# Shaping a minibinder to a DUF1971 domain

A binder for this DUF1971 domain-containing protein must satisfy two kinds of chemistry at once. The site has methionine, proline and aromatic side chains that offer nonpolar contact, but beside them lie lysines and an exposed loop backbone, which need polar partners if water is displaced.

Target sequence: MNKFLSRMEKDLVCYKKMPLWSGRVPDGFKCKHNTKVGTWAKLEIYKGSLDFAFLTDKGEITEQFTFTKENQPPFIEPQKWHKIVSCSDDIECQLSFYHKEKAEPQQ

The starting binder, a helical protein of 92 residues: SREEERREARARARELLRELLATFTPEEIEEARDPDSRNSPEAQLLRIVQDAARGDRSARERFRELRRRARGSRELEFFYILELLEQIYRLQ

Predicted starting complex, target first:
């Protein structure tokens, strides 16, 4: 079981690293969002705190966390619904996107 | 001073815009030119960022139009780029 998760994570390639975000997070991030099929996202926190929730597709909170530099968020898996509940005014964070390496077909 | 703060904000906006432009991959750039995908909101946003980075004054109005049409988008990558470009324009 963990073999499959470990294999997926080892095969992830970062394809986009966004500029550092500083300051107040726009209200739009407080609505639910997801990633594309086949896209993982990683949010890194350098300063401040961020309250984050994973959601059902109906918007119900399934898990909620407070993330900081010392308690970093996990990868957001493809299509996983989430939102920012709140964050500190001094937040500094960086969002990056990953996909799996394309596997060649075996004959 | 207030003038100094405005100069710093404009300099930060230009820097952020260069950084944002640099995030687009060669694959995304090619897709934005492909007839099958060049009219997508993603392709339009990429071209707006490119034009903004080169000082094209029409880019800001095209961005406002795109953002209005893309209201309700929930896809994280696209939405993040929209919000970052909005922040960049507010600094200017």
């Amino acid at each position: 079981m963990n073999k499959f998760l470990s294999r997926m994570e080892k095969d992830l390639v970062c394809y986009k690293k966004m500029p550092l975000w500083s300051g107040r997070v726009p209200d739009g991030f407080k609505c639910k969002h997801n990633t594309k099929v086949g896209t993982w996202a990683k949010l890194e926190i350098y300063k401040g705190s961020l309250d984050f929730a994973f959601l059902t597709d109906k918007g119900e909170i399934t898990e909620q966390f407070t993330f900081t530099k010392e308690n970093q968020p996990p990868f957001i898996e493809p299509q996983k619904w989430h939102k920012i509940v709140s964050c500190s005014d001094d937040i500094e964070c960086q969002l990056s996107f990953y996909h799996k390496e394309k596997a060649e077909p075996q004959q | 001073s207030r003038e100094e703060e405005r100069r710093e904000a404009r300099a930060r906006a230009r820097e952020l815009l260069r950084e944002l432009l640099a995030t687009f991959t060669p694959e995304e750039i090619e897709e934005a030119r492909d007839p099958d995908s060049r009219n997508s909101p993603e392709a339009q946003l990429l071209r707006i960022v490119q034009d903004a980075a080169r000082g094209d004054r029409s880019a800001r109005e095209r961005f406002r139009e795109l953002r209005r049409r893309a209201r309700g988008s929930r896809e994280l990558e696209f939405f993040y780029i929209l919000e970052l470009l909005e922040q960049i324009y507010r600094l200017q």

All structures and binding effects here were predicted by a model and should not be taken as experimental results. Each design was built from the best design so far and compared with it. Swapped residues always belong to the binder, and their contact partners to the target.

## R14→A/E75→D/L76→S

Binder R14 had no steady partner. E75, in the loop before helix 5, lay against target K36, while L76 in that helix touched H33, T35, L95 and F97 and made a backbone hydrogen bond with N34. Our calculations indicated that these swaps strongly disfavored complex formation. D75 gained a salt bridge to K36 and S76 another bond to the N34 backbone, but of leucine's nonpolar contacts only F97 remained, a possible cause.

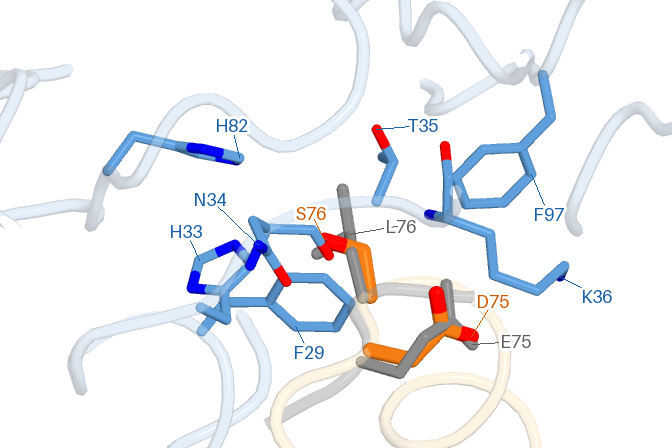
L76→S and E75→D near target N34, K36 and F97, with old side chains gray, new ones orange and target residues blue. Here and below, any dashes link polar atoms that lie close in one sampled model; the description keeps to bonds found in a majority of the models.

## A22→G/E83→G/Q87→E/Y89→F

On helix 5, E83 rested against target P26 and F29, and Q87 against W21; A22 and Y89 had no steady partners. With the swaps introduced, predicted affinity fell. G83 only grazed P26, and E87 lost W21. The two glycines may also have loosened their helices.

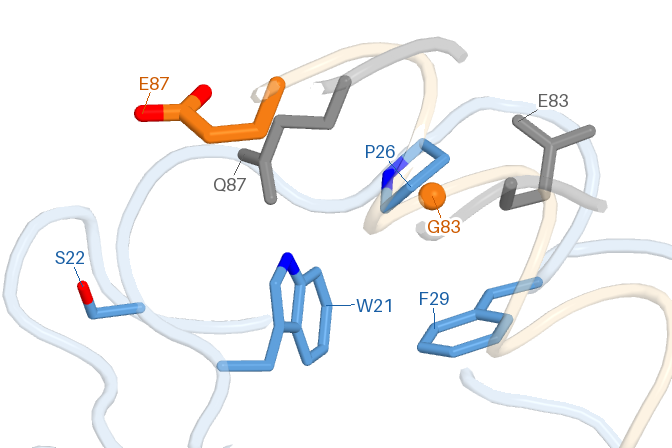
E83→G and Q87→E with target W21, P26 and F29.

## L76→V/Y80→F/L84→V/Q87→E

Alongside L76 and Q87, this design changed Y80, which touched target M18, W21, F29 and L95, and L84, which touched P19 and W21. It was modelled to bind much more loosely. F80 kept tyrosine's partners and E87 paired with target R24, but V76 lost L95 and V84 lost P19. Valine is shorter than leucine and less suited to helices, and either could have mattered.

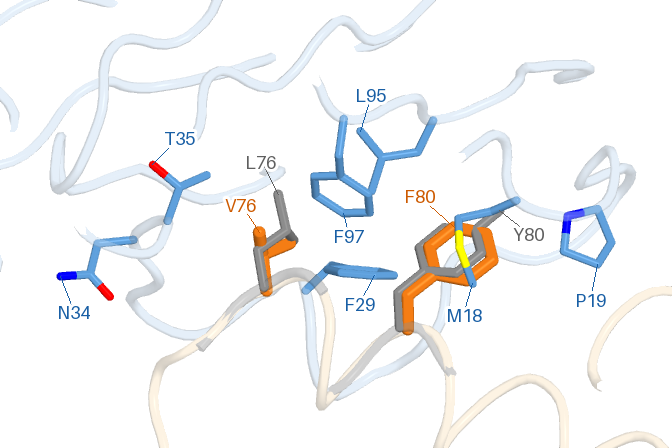
L76→V and Y80→F with target M18, F29, L95 and F97.

## R74→V/E77→M/Y80→W/E83→D

Besides Y80 and E83, the swaps replaced R74, which touched target W81 and shared a backbone bond with N34, and E77, which hydrogen-bonded to Y15 and formed salt bridges with K16 and K36. Predicted affinity worsened sharply. No reliable bound structure emerged, so lost charge pairing and crowding by tryptophan remain conjectures.

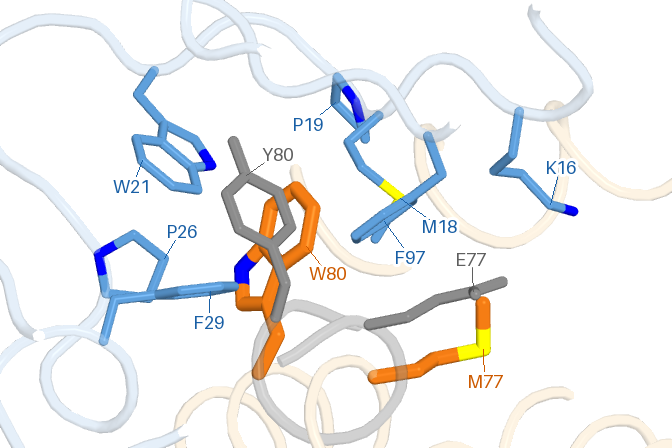
Y80→W and E77→M with target K16, M18, W21 and F97.

## L76→S/E83→N/I88→V

L76 and E83 covered nonpolar target surface around F97 and F29, respectively, while I88 had no steady partner. The model pointed to a large impairment. S76 again bonded to the N34 backbone at the expense of nonpolar contact, N83 kept only P26, and binder Y80 lost target L95. Contact may have thinned in too many places together.

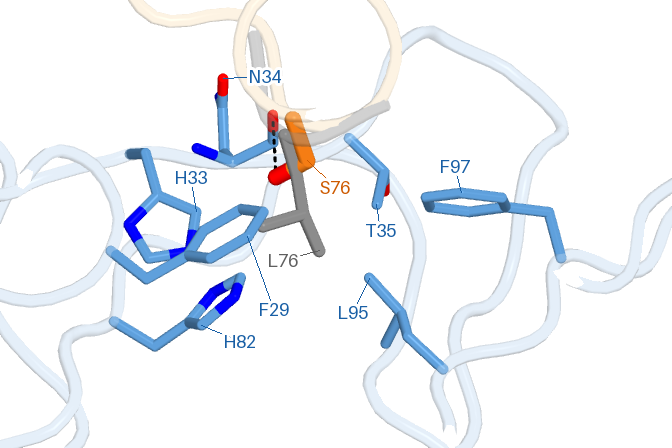
L76→S with target H33, N34, L95 and F97.

## E19→V/F79→V/E83→R

E19 in helix 1 touched target P19, the ring of F79 lay against G28, F29 and H33, and E83 met P26 and F29. Much weaker binding was computed for this design. V19 kept its partner, but V79 lost G28 and R83 lost P26, suggesting a poorer fit along that stretch of the target.

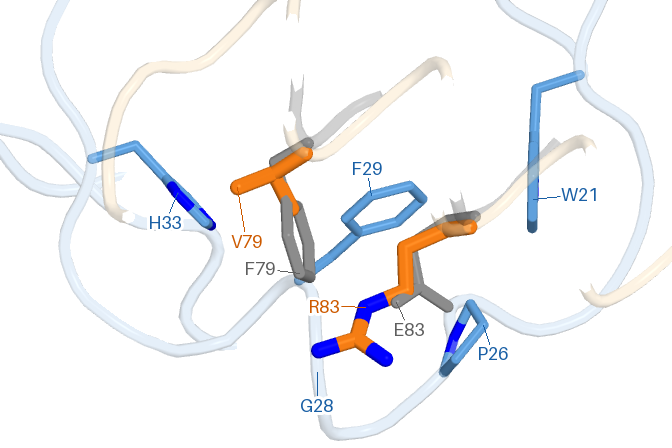
F79→V and E83→R with target P26, G28, F29 and H33.

## L20→F/L76→P/E77→L/F79→M

L20 only brushed target M18 and P19, whereas L76, E77 and F79 held N34, K16 and H33, among others. Calculations indicated that the swaps heavily disfavored the complex, and they yielded no trustworthy placement. Proline lacks an amide hydrogen and could have disrupted the backbone pairing with N34, while leucine cannot balance a lysine's charge.

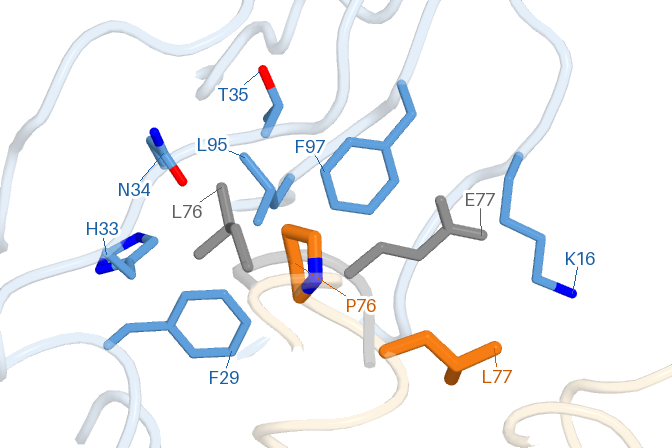
L76→P and E77→L with target K16, N34 and F97.

## E75→D/Y80→A/I81→H

E75 lay beside target K36, Y80 spanned M18, W21, F29 and L95, and I81 scarcely reached M18. With these swaps, predicted affinity rose, and this became the best design so far. D75 formed a salt bridge with K36, although binder E77 lost its own to that lysine. H81 hydrogen-bonded to K16 and touched M18, while A80 kept only M18 and F29.

Removing the tyrosine ring may have let the helix settle so that its polar groups met the lysines better. No swap was isolated, however, and D75 had already appeared in a losing design.

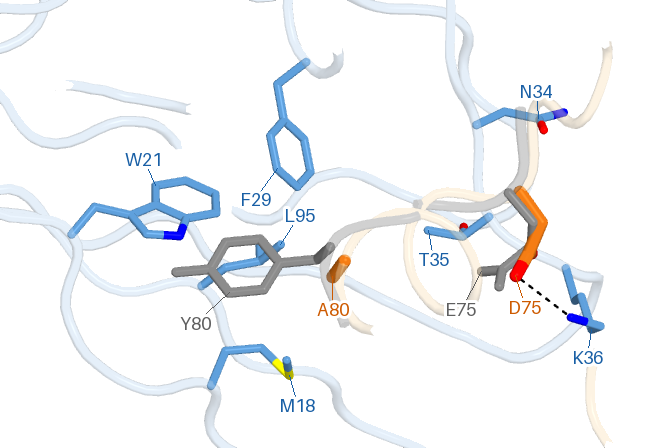
Y80→A and E75→D with target M18, W21, F29 and K36.

## E28→A/L76→M/E83→R/L84→F

Binder E28 in helix 2 formed a salt bridge with target K16. L76 sat among F29, H33, T35, L95 and F97, E83 met P26 and F29, and L84 touched P19. The new design was predicted to bind more loosely. M76 reached farther, to A41 and H82, and F84 added M18, L20 and W21, but K16 lost both the salt bridge and its bond to binder H81. The extra nonpolar contact apparently did not compensate.

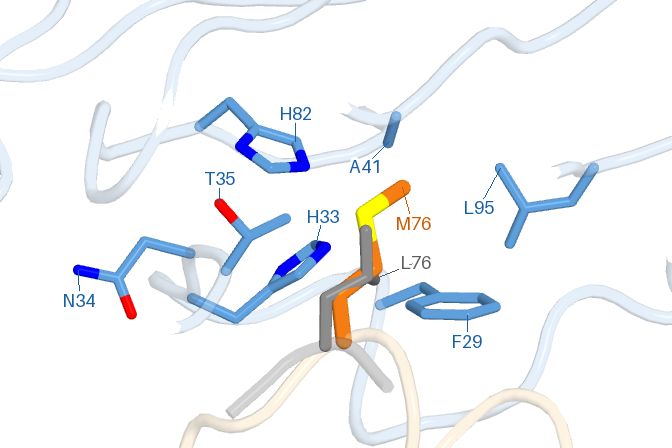
L76→M with target F29, A41, H82 and L95.

## T23→S/F79→M/H81→A

T23 and H81 both touched target K16 and M18, with H81 also hydrogen-bonding to the lysine; F79 covered G28, F29 and H33. Modelled affinity worsened. M79 kept all three partners, but S23 lost M18 and A81 lost K16, so the reduced hold on those two residues was the likelier cause.

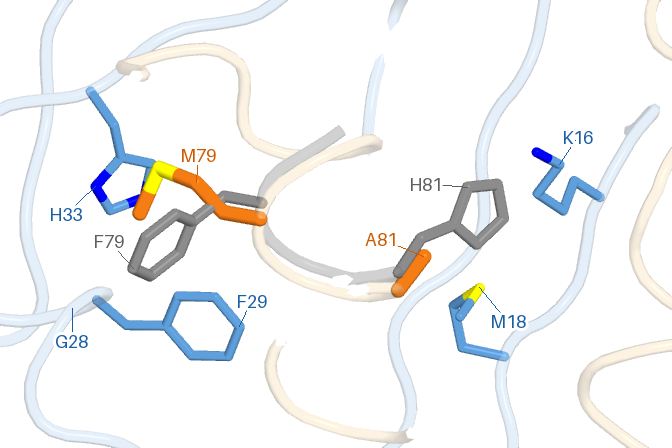
F79→M and H81→A with target K16, M18, F29 and H33.

## T23→Y/A80→I/E83→T

T23 contacted target K16 and M18, A80 contacted M18 and F29, and E83 reached P26 and F29. A severe impairment was predicted. I80 added L95, but Y23 lost K16 and T83 had no steady partner. Extra bulk at 23 and 80 may have displaced the binder, since its H81 also lost M18.

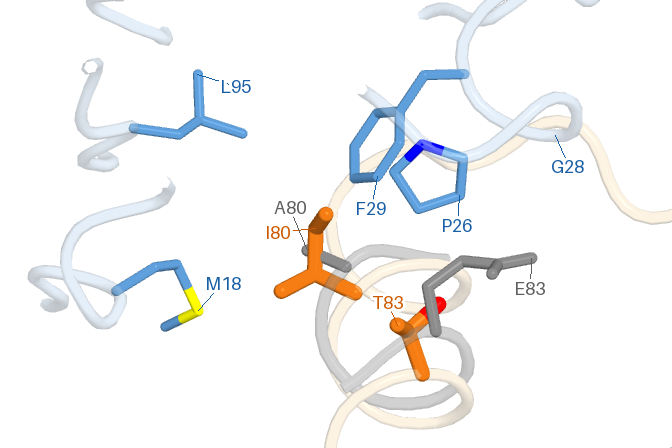
A80→I and E83→T with target M18, P26, F29 and L95.

## T23→R/R74→H/L76→I/F79→L

R74 touched target W81 but also brought its positive charge close to K32. T23, L76 and F79 had their earlier partners, including K16, F97 and H33, respectively. Computed binding was far weaker. L79 only skimmed its neighbors, and binder A80 and E83 both lost target F29. Yet R23 and H74 gained hydrogen bonds and I76 kept leucine's partners, so the contacts hardly explained so large a drop.

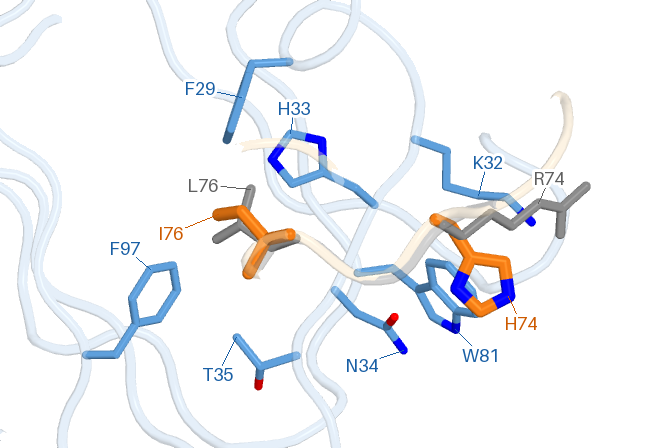
L76→I and R74→H with target K32, N34, W81 and F97.

## E19→Q/R74→T/L76→S/F79→L

E19 touched target P19, R74 sat near the like-charged K32, L76 covered the patch around F97, and F79 lay over G28, F29 and H33. Our calculations indicated that these swaps favored complex formation, making this the best design so far, with the earlier D75, A80 and H81 retained.

Q19 kept P19, and T74 held N34 and W81 without the like-charge encounter. S76 added a bond to the N34 backbone, L79 touched F29 and H33, and binder E83 gained a bond to the target G28 backbone. S76 had appeared in two losing designs and L79 in one, so context probably mattered. With alanine at 80, smaller neighbors may have allowed a better seating of the helix.

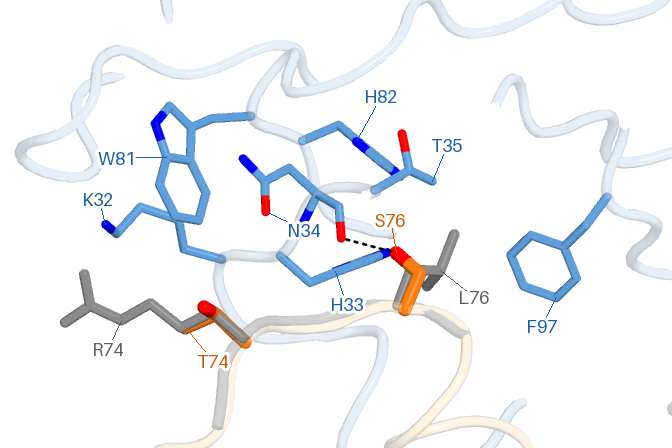
L76→S and R74→T with target K32, N34, W81 and F97.

## T23→S/T74→G/S76→L/A80→Y

T23 and A80 both touched target M18, T74 met N34 and W81, and S76 bonded to the N34 backbone. With the swaps in place, expected affinity fell steeply. L76 and Y80 recovered their original nonpolar contacts, but G74 lost W81 and S23 barely reached the target. Binder H81 and E83 also lost their hydrogen bonds, as though the larger side chains had shifted the helix.

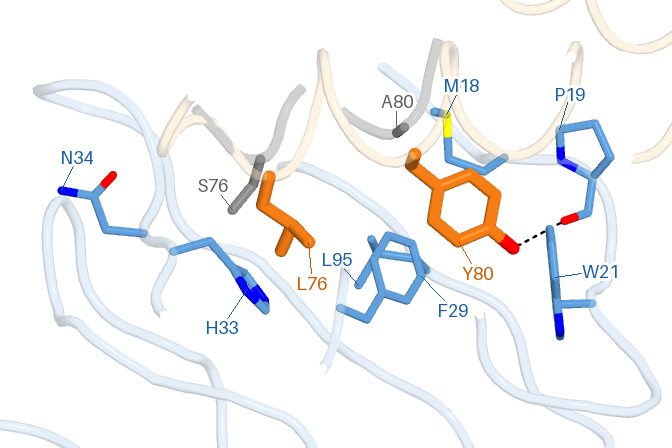
S76→L and A80→Y with target M18, W21, N34 and L95.

## Q19→L/E28→S/E77→H/L84→F

Binder E28 and E77 each formed a salt bridge with target K16, while Q19 and L84 touched P19. This design was predicted to bind far less tightly. H77 preserved the hydrogen bond to Y15 and F84 added M18, but L19 lost contact and both salt bridges disappeared. Leaving K16 without a countercharge was a plausible cause.

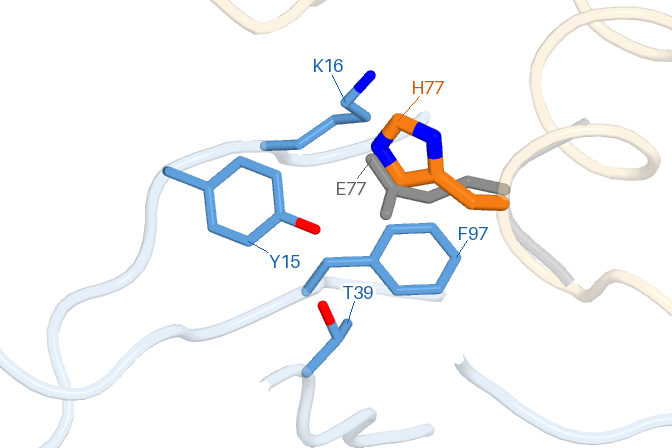
E77→H with target Y15, K16, T39 and F97.

## L16→I/Q19→E/L79→H/E83→G

Binder L16 and Q19 touched target P19, L79 touched F29 and H33, and E83 met P26 and the G28 backbone. Predicted affinity declined. I16 and E19 largely let go of P19, H79 traded H33 for G28, and G83 lost the hydrogen bond. Several modest losses probably added up.

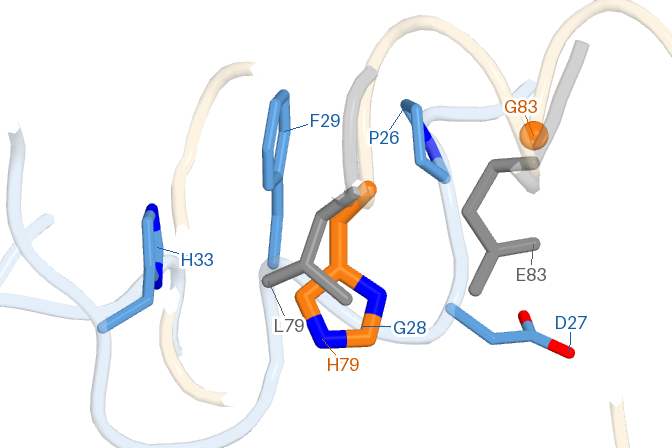
L79→H and E83→G with target P26, G28, F29 and H33.

## T74→D/E77→L/L79→D

T74 met target N34 and W81, E77 bonded to Y15 and K16, and L79 covered F29 and H33. The model forecast a major impairment. D74 kept its partners, but L77 lost both polar bonds, and D79 gave up F29 while hydrogen-bonding to H33. The design had removed a charge beside a lysine and added one near an aromatic ring, both likely costly.

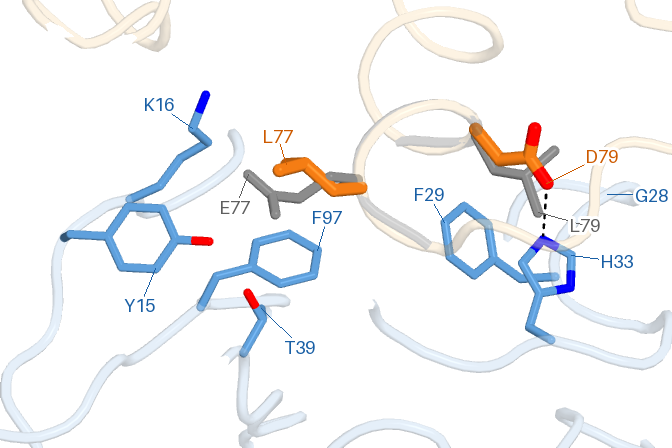
E77→L and L79→D with target Y15, K16, F29 and H33.

## E28→W/D75→T/S76→T/H81→L

Binder E28 and H81 bonded to target K16, D75 paired with K36, and S76 bonded to N34. Markedly weaker binding was computed. T76 gained a hydrogen bond to target H82, but both salt bridges and the histidine's bond vanished, and binder T74 lost its backbone bond with N34. The loss of so many polar links probably outweighed the gains.

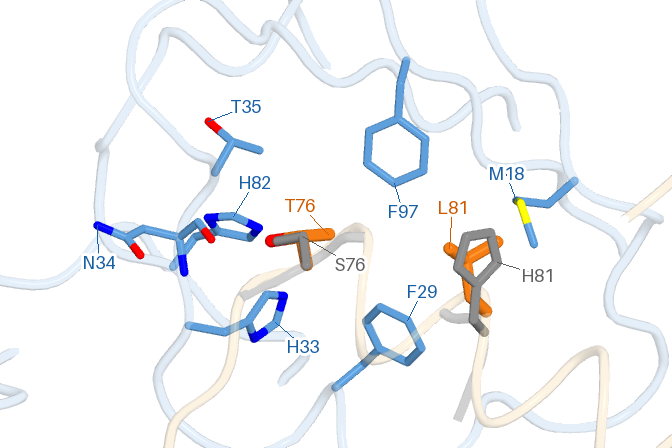
S76→T and H81→L with target M18, N34, H82 and F97.

## What the target wants from a binder

The best design overall carried E19→Q/R74→T/E75→D/L76→S/F79→L/Y80→A/I81→H and was predicted to bind far better than the start, with a confidently modelled interface.

Final sequence: SREEERREARARARELLRQLLATFTPEEIEEARDPDSRNSPEAQLLRIVQDAARGDRSARERFRELRRRARGSTDSEFLAHLELLEQIYRLQ

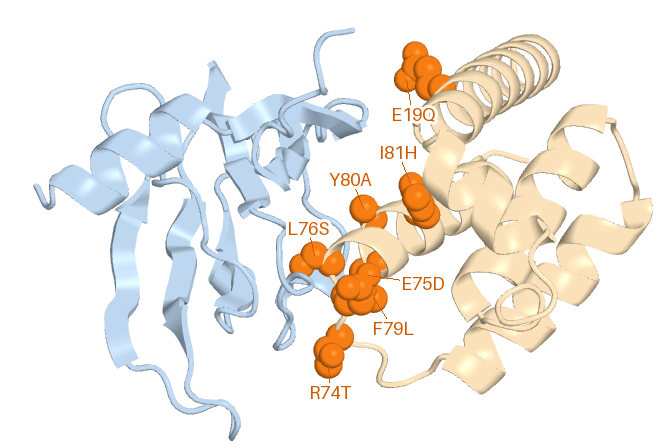
The whole final complex, with the target pale blue, the binder pale orange and side chains that differ from the start as orange spheres.

The predictions favored polar partners for the target's lysines: acids at binder positions 28 and 77 and a hydrogen-bonding histidine at 81 around K16, and aspartate at 75 for K36. Every design that replaced E28, E77 or H81 fared worse. At target N34, they favored backbone pairing through positions 74 and 76, with an uncharged threonine and a small serine.

For nonpolar contact, moderate size sufficed in the models: binder L79 against target F29 and H33, A80 against M18 and F97, T23 against M18, and L16, Q19 and L84 around P19. Binder E83, reaching target P26 and the G28 backbone, was never replaced in an improved design.

The predictions argued against trading polar bonds for hydrophobic bulk, enlarging A80, or placing proline at 76 or an acid at 79. Because swaps always came in groups, these preferences describe side chains that worked together, and none was established alone.